# Side-chain replacements in a minibinder against soluble cytochrome b562

The target was soluble cytochrome b562 from Gammaproteobacteria.

Target sequence: MNAIKTLVYLVIISFASVSPSAYAENNAEVKAAIDQTVAKLEQAVAAVDKGEDAKAIVEMVLEAKQLQKPISTSDPKVSIKKSQGSNKLGQARTSLNDGDIKKGGELVKEALADYREVKEKYNATH

Starting binder sequence: HLSPDEEAKNKEIIELLKILIRNHAIMQILLAKLAITQRKKNAVSDSPEDEDPDGRAELKKLNGIWDTLEINYEKADAIKAAAVKRALELVN

Co-folded model of the target and the binder:
């Protein structure tokens, strides 16, 4: 009984996380990058809601793409969600540049939701 | 001196640990492939003035690869998580 219980806990601890690189990030820098990305995207969503010029919204999207780059973590729950957000930023830029303001604006809002989830997941484990 | 019920329980726990370890290994492989695919997508999408039909087609292809890898990763993660939960229930 106790031996099996000990074995289960040892295996779970040994295999608790999957990471190709475990120790490259500074937690304060990652948290700051997440917060800056969320704040920039909140500005972009406000611009979308006010009907601001697509060029202005694209500039905010490009700034967010730069701000999110330091979000680097060994936690796959965070890194996958960050990648989803980054992909939506790219798609939003393309849609806005093509003149599809409705789709581009929707993608900006979806990206903000992704980076808020990055924030929530990162803070839950760090 | 294990009873038949204790032997069956221990056998189930060992099978759950095998499932856990297997899906952990699958997740490691998939995470590495996700990272490689994301790096390729970043290289294509970081050239805003150079977006063209060839770059968009390549990004669409890479997005399809990414989506497949992500689905398989999430599936392996769910199988691993279920095995962990069940094994903890059996020992507690």
């Amino acid at each position: 009984m106790n031996a099996i219980k000990t074995l289960v806990y040892l295996v779970i601890i040994s295999f608790a996380s999957v990471s190709p690189s475990a120790y490259a990030e500074n937690n304060a820098e990652v948290k700051a990058a997440i917060d800056q990305t969320v704040a920039k995207l909140e500005q972009a969503v406000a611009a979308v809601d006010k009907g601001e010029d697509a060029k202005a919204i694209v500039e905010m999207v490009l700034e967010a793409k730069q701000l999110q780059k330091p979000i680097s973590t060994s936690d796959p729950k965070v890194s996958i969600k960050k990648s989803q957000g980054s992909n939506k930023l790219g798609q939003a830029r393309t849609s806005l540049n093509d003149g599809d303001i409705k789709k581009g604006g929707e993608l900006v809002k979806e990206a903000l939701a992704d980076y808020r989830e990055v924030k929530e997941k990162y803070n839950a484990t760090h | 001196h294990l009873s038949p019920d204790e032997e069956a329980k221990n056998k189930e726990i060992i099978e759950l640990l095998k499932i856990l370890i297997r899906n952990h290994a699958i997740m490691q492989i998939l995470l590495a492939k996700l990272a490689i695919t994301q790096r390729k997508k970043n290289a294509v999408s970081d050239s805003p003035e150079d977006e063209d039909p060839d770059g968009r087609a390549e990004l669409k292809k890479l997005n399809g690869i990414w989506d497949t890898l992500e689905i398989n990763y999430e599936k392996a993660d769910a199988i691993k998580a279920a095995a962990v939960k069940r094994a903890l229930e059996l020992v507690n």

All structures and binding effects described here were predicted by computer, and none was measured at the bench.

## L20A and D52S

The first mutant combined L20A in the binder's first helix with D52S in the loop between its helices, and it was predicted to bind far better than the start. Leu20 had rested against the target's Val11 and Phe15, whereas the smaller Ala20 reached only Phe15. Position 52 had no lasting contact with the target as either aspartate or serine.

Elsewhere, the binder's Arg56, Lys80 and Leu88 gained packing against the target's Thr94, Phe15 and Val8, respectively. Binder residues His24 and Lys80 lost their hydrogen bonds to the Phe15 backbone, and Gln38 stopped packing against the target's Ser83. These scattered shifts suggested that the binder had settled differently, but neither replacement could be credited alone. Both were carried forward in the current lead.

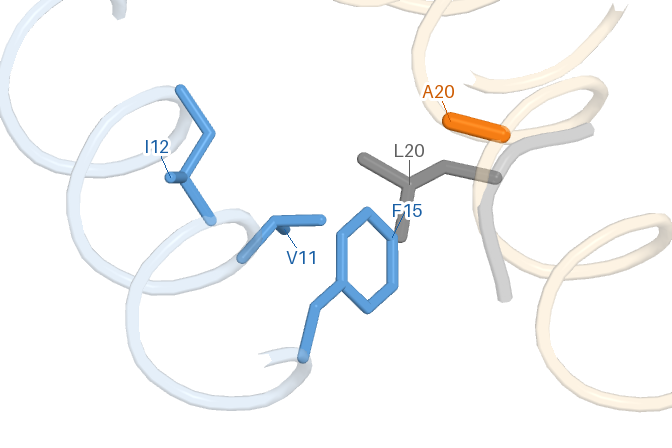
The L20A replacement, with the old side chain in gray, the new one in orange and the target's Val11, Ile12 and Phe15 in blue. The close-ups each come from a single predicted structure, whose polar contacts are dashed; the discussion ignores those that don't recur across predictions.

## E70R

With E70R in the binder's second helix, the modelled interaction got stronger. Glu70 had lain against the target's Ile80 and hydrogen-bonded to its Gln84. Arg70 gave up that bond and packed against both residues. Arginine's long side chain may have covered this partly nonpolar patch better than glutamate did. This mutant became the current lead.

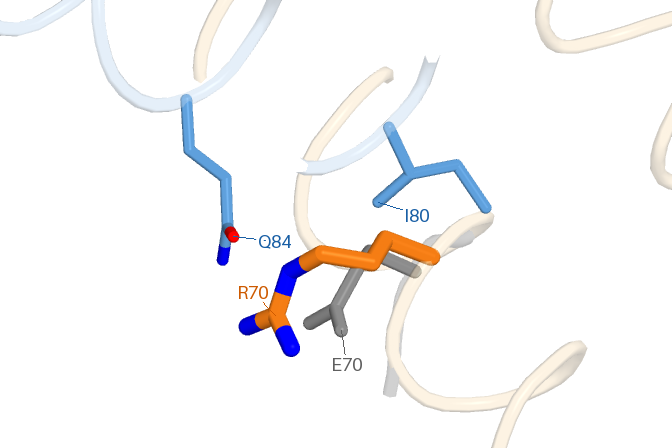
E70R beside the target's Ile80 and Gln84.

## V84I

V84I, further along the second helix, left predicted binding about the same. Val84 had touched the target's Ile12, and isoleucine, larger by one carbon, also reached Phe15. Meanwhile, the binder's Asn92 lost its hydrogen bond to the target's Tyr9. Either branched hydrophobic residue seemed to suit this greasy surface, and the current lead kept valine.

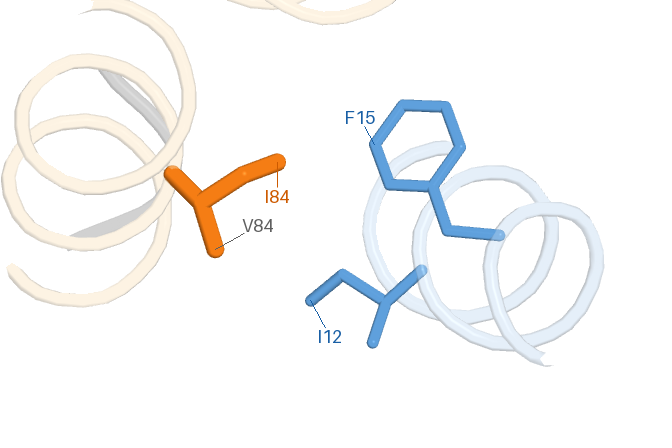
V84I with Ile12 and Phe15 of the target.

## V91I

Near the binder's C-terminus, V91I had a neutral predicted effect. Val91 had sat against the target's Met1 and Lys5, while Ile91 kept Lys5 and exchanged Met1 for Val8 and Tyr9. Next door, the binder's Asn92 lost its hydrogen bonds to Lys5 and Tyr9. The extra bulk rearranged the local contacts without an evident net benefit, so valine stayed.

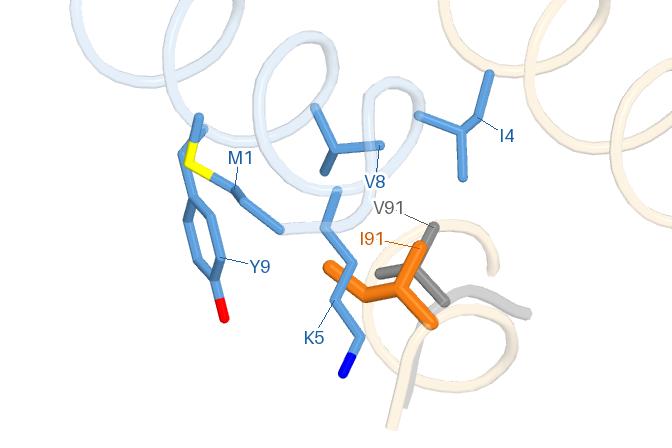
V91I among the target's Met1, Ile4, Lys5, Val8 and Tyr9.

## E51V

The loop replacement E51V was predicted to bind about as well as the current lead. Glu51 had leaned on the target's Arg93 and hydrogen-bonded to its Thr94. Valine, short and nonpolar, held neither contact, but a backbone hydrogen bond appeared between the binder's Glu49 and Arg93. The loop may have compensated through this alternative contact. Glu51 was retained.

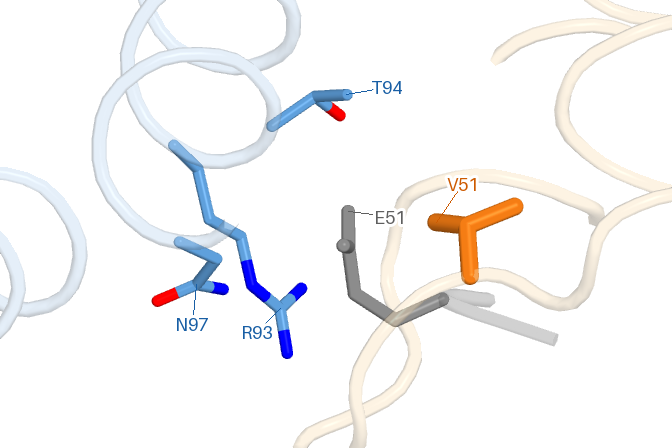
E51V near the target's Arg93, Thr94 and Asn97.

## R56Q

R56Q, early in the second helix, made the modelled interaction weaker. Arg56 had packed against the target's Thr94 and formed a salt bridge with its Asp98. Glutamine hydrogen-bonded to Thr94 but, being uncharged, could not replace the bridge.

The binder's Glu51 gained a salt bridge to the target's Arg93, and its Tyr73 gained contact with the target's Pro76, yet these did not make up the difference. Losing the charge pair with Asp98 was the likeliest cause, and the current lead kept arginine.

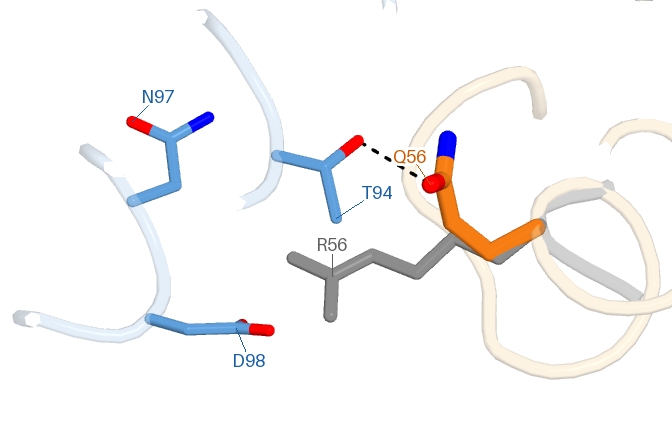
R56Q with the target's Thr94, Asn97 and Asp98.

## A57K

One position along, A57K made no appreciable difference to predicted binding. Neither alanine nor lysine engaged the target consistently, so the added positive charge apparently had no partner, unlike that of the neighbouring Arg56. The replacement was not kept.

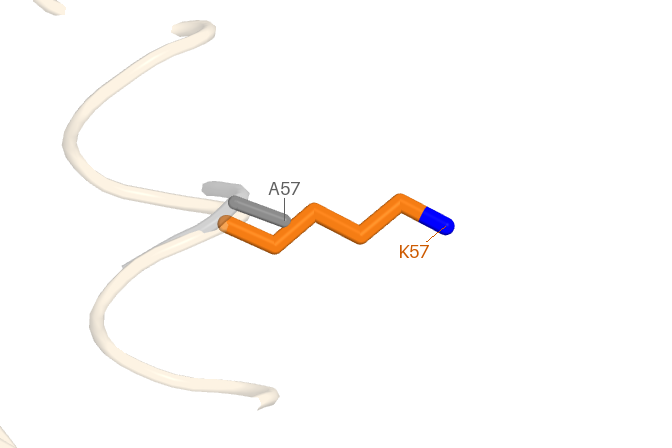
A57K on the binder, with no target residue near enough to be drawn.

## K80R

The modelled interaction held steady with K80R in the second helix. Both lysine and arginine lay against the target's Phe15. Each offers a hydrocarbon stretch ending in a positive charge, which probably made them interchangeable beside this aromatic ring. Lys80 remained.

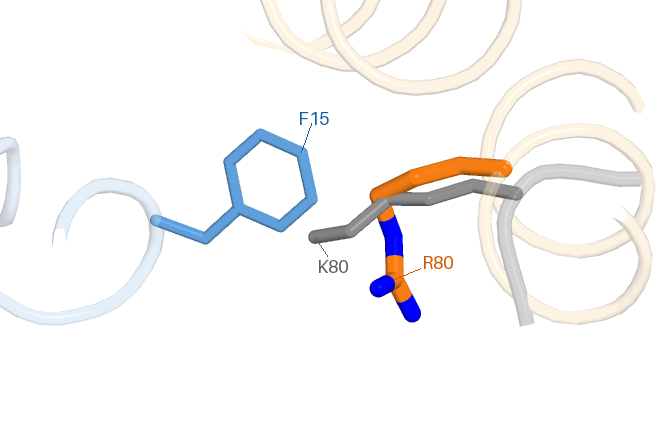
K80R next to the target's Phe15.

## R56T and N92R

A mutant pairing R56T in the second helix with N92R at the C-terminus was predicted to bind worse. Thr56 only grazed the target's Thr94 and had no salt bridge to Asp98. Arg92 lost the hydrogen bonds that asparagine had made to the target's Lys5 and Tyr9 and found no stable substitute. The binder's Glu51 also traded its hydrogen bond to Thr94 for a salt bridge with the target's Arg93.

The two replacements could not be separated, although the result echoed R56Q, which had also removed the bridge to Asp98. Neither was carried forward.

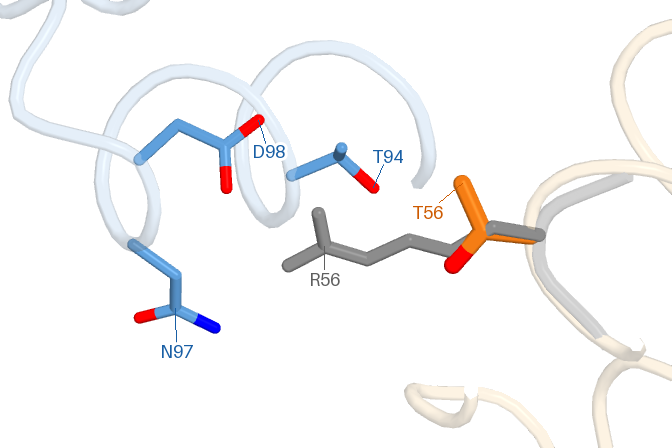
R56T alongside Thr94, Asn97 and Asp98 of the target.

## Y73K

The predicted effect of Y73K, in the middle of the second helix, was strongly negative. Tyr73 had packed against the target's Ile80, whereas lysine left Ile80 and merely brushed Pro76. A flexible, charged side chain was probably a poor substitute for a broad ring on this hydrophobic patch.

The changes spread well beyond the site. Binder residues Lys41 and Glu51 lost hydrogen bonds to the target's Asn87 and Thr94, and the binder's Asp50 lost its salt bridge to Arg93. New links from the binder's Asn42 and Glu51 to the target's Lys82 and Arg93 did not rescue the mutant, so tyrosine stayed.

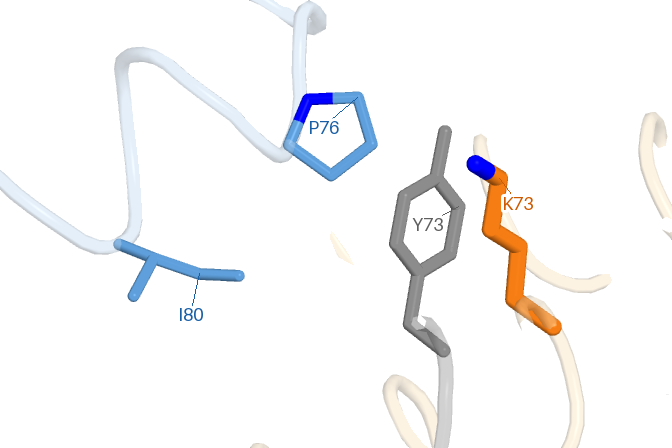
Y73K with the target's Pro76 and Ile80.

## A20M

A20M put a large side chain back into the first helix, and predicted binding was essentially unchanged. Met20 kept alanine's contact with the target's Phe15 and also reached Val11, as the original leucine had. Touching Val11 from here therefore seemed neither necessary nor harmful, and small size alone did not explain the first mutant's gain. The current lead kept Ala20.

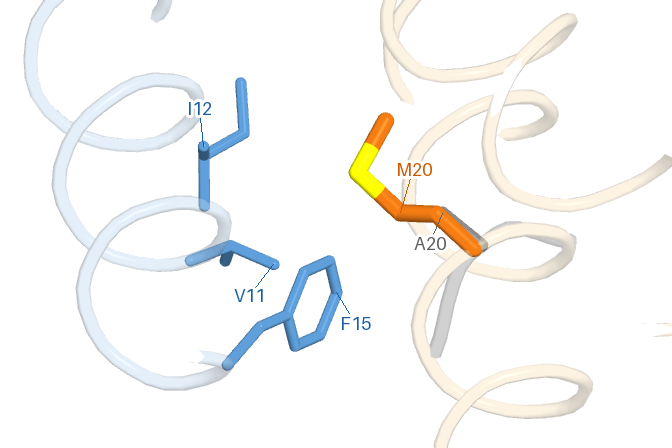
A20M beside the target's Val11, Ile12 and Phe15.

## K9L

Early in the first helix, K9L neither strengthened nor weakened the modelled interaction. Lys9 had touched the target's Met1, while leucine made no persistent contact despite being more hydrophobic. That contact at the tip of the target chain probably contributed little. The replacement was set aside.

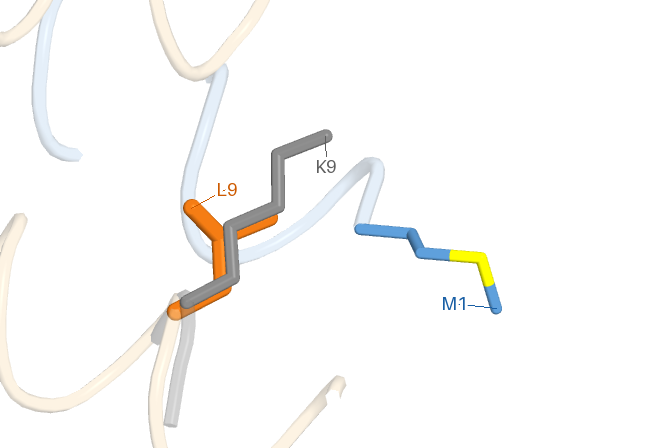
K9L and the target's Met1.

## N92S

Shortening the binder's last residue with N92S had a neutral predicted effect. Serine did not maintain asparagine's hydrogen bonds to the target's Lys5 and Tyr9, or any other regular contact. Hydrogen bonds at a mobile chain end compete with water, which may be why these were dispensable. The result also pointed toward R56T as the main problem in the R56T and N92R pair. Asn92 stayed.

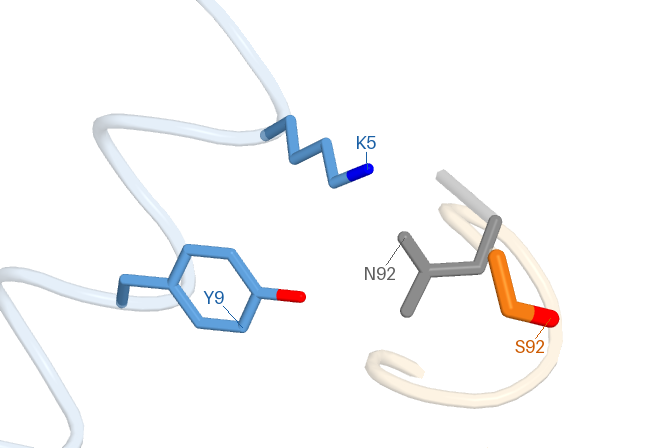
N92S near the target's Lys5 and Tyr9.

## N92Q

The N92Q mutant was predicted to bind much like the current lead. Glutamine carries the same amide as asparagine on a longer stem, but it lost the hydrogen bonds to the target's Lys5 and Tyr9 and only skimmed Tyr9. Again those bonds appeared to matter little, and the current lead was unchanged.

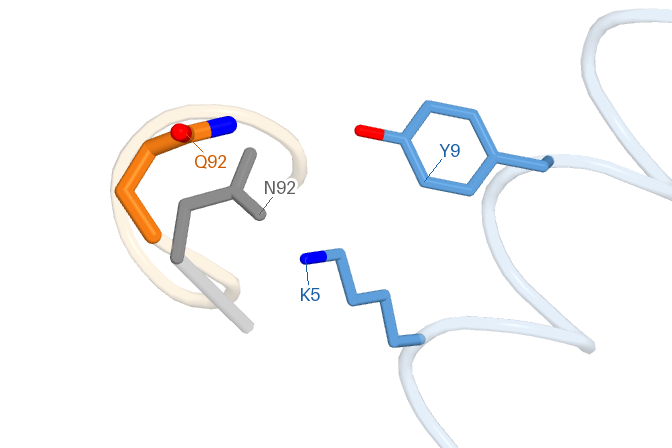
N92Q with Lys5 and Tyr9 of the target.

## E51D

Back in the loop, E51D left the modelled interaction about where it was. Aspartate preserved glutamate's packing against the target's Arg93 and its hydrogen bond to Thr94, and it also bonded to Asn97. Together with E51V, this suggested a tolerant position where polar contacts could come and go with little consequence. Glu51 was kept.

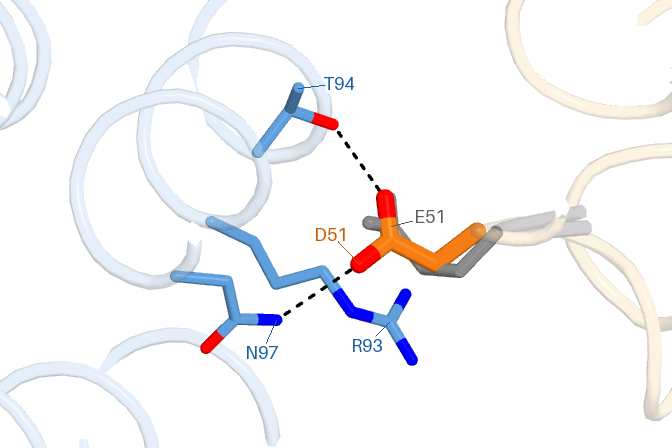
E51D beside the target's Arg93, Thr94 and Asn97.

## K41I

K41I, late in the first helix, had a positive predicted effect. Lys41 had hydrogen-bonded to the target's Asn87, and isoleucine packed against that residue instead. The binder's Gln38 picked up a hydrogen bond to Asn87 and packing against the target's Ser83, while the binder's Leu31 gained contact with the target's Ile80. A compact nonpolar side chain may have let this helix sit more snugly, with Gln38 supplying the polar partner for Asn87. The replacement was kept.

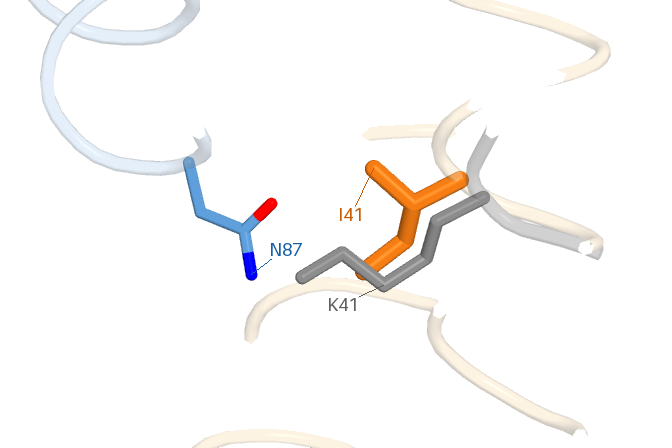
K41I against the target's Asn87.

## The resulting design

The best design carried L20A, K41I, D52S and E70R. It was predicted to bind far better than the start, and its interface was modelled with confidence.

Final binder sequence: HLSPDEEAKNKEIIELLKIAIRNHAIMQILLAKLAITQRKINAVSDSPEDESPDGRAELKKLNGIWDTLRINYEKADAIKAAAVKRALELVN

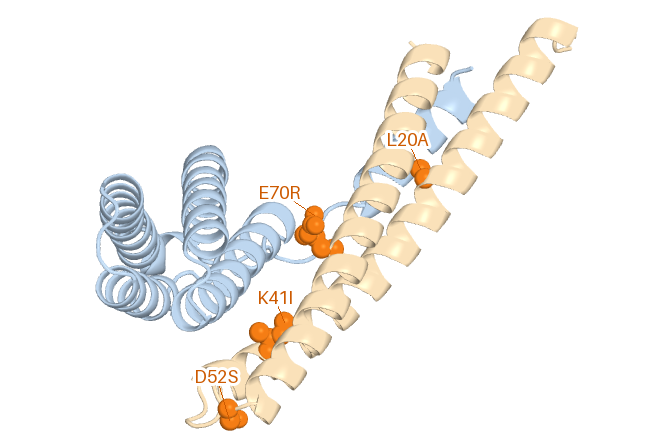
The whole final complex, with the target in pale blue, the binder in pale orange and the side chains that differ from the start as orange spheres.

## What this target wants from a binder

The predictions favored broad packing over the target's Ile80, Ser83, Gln84 and Asn87. On the binder, that meant an aromatic Tyr73, a long Arg70 and a nonpolar Ile41, accompanied by Leu31, Leu34, Gln38 and Trp66, which were never varied. They also favored arginine at binder position 56, with the reach and charge to pair with the target's Asp98.

The target's hydrophobic stretch from Ile4 to Phe15 was covered largely by nonpolar binder residues, including Ile13, Leu17, Ile21, Val84 and Leu88. Ala20 and Ser52 were favored as a pair, with their separate roles unresolved. Extra bulk at binder positions 20, 84 and 91 brought no predicted gain, and positions 9, 51, 57, 80 and 92 tolerated the single replacements tried. The changes to avoid, according to the predictions, were exchanging the ring of Tyr73 for lysine and replacing Arg56 with a shorter, uncharged side chain.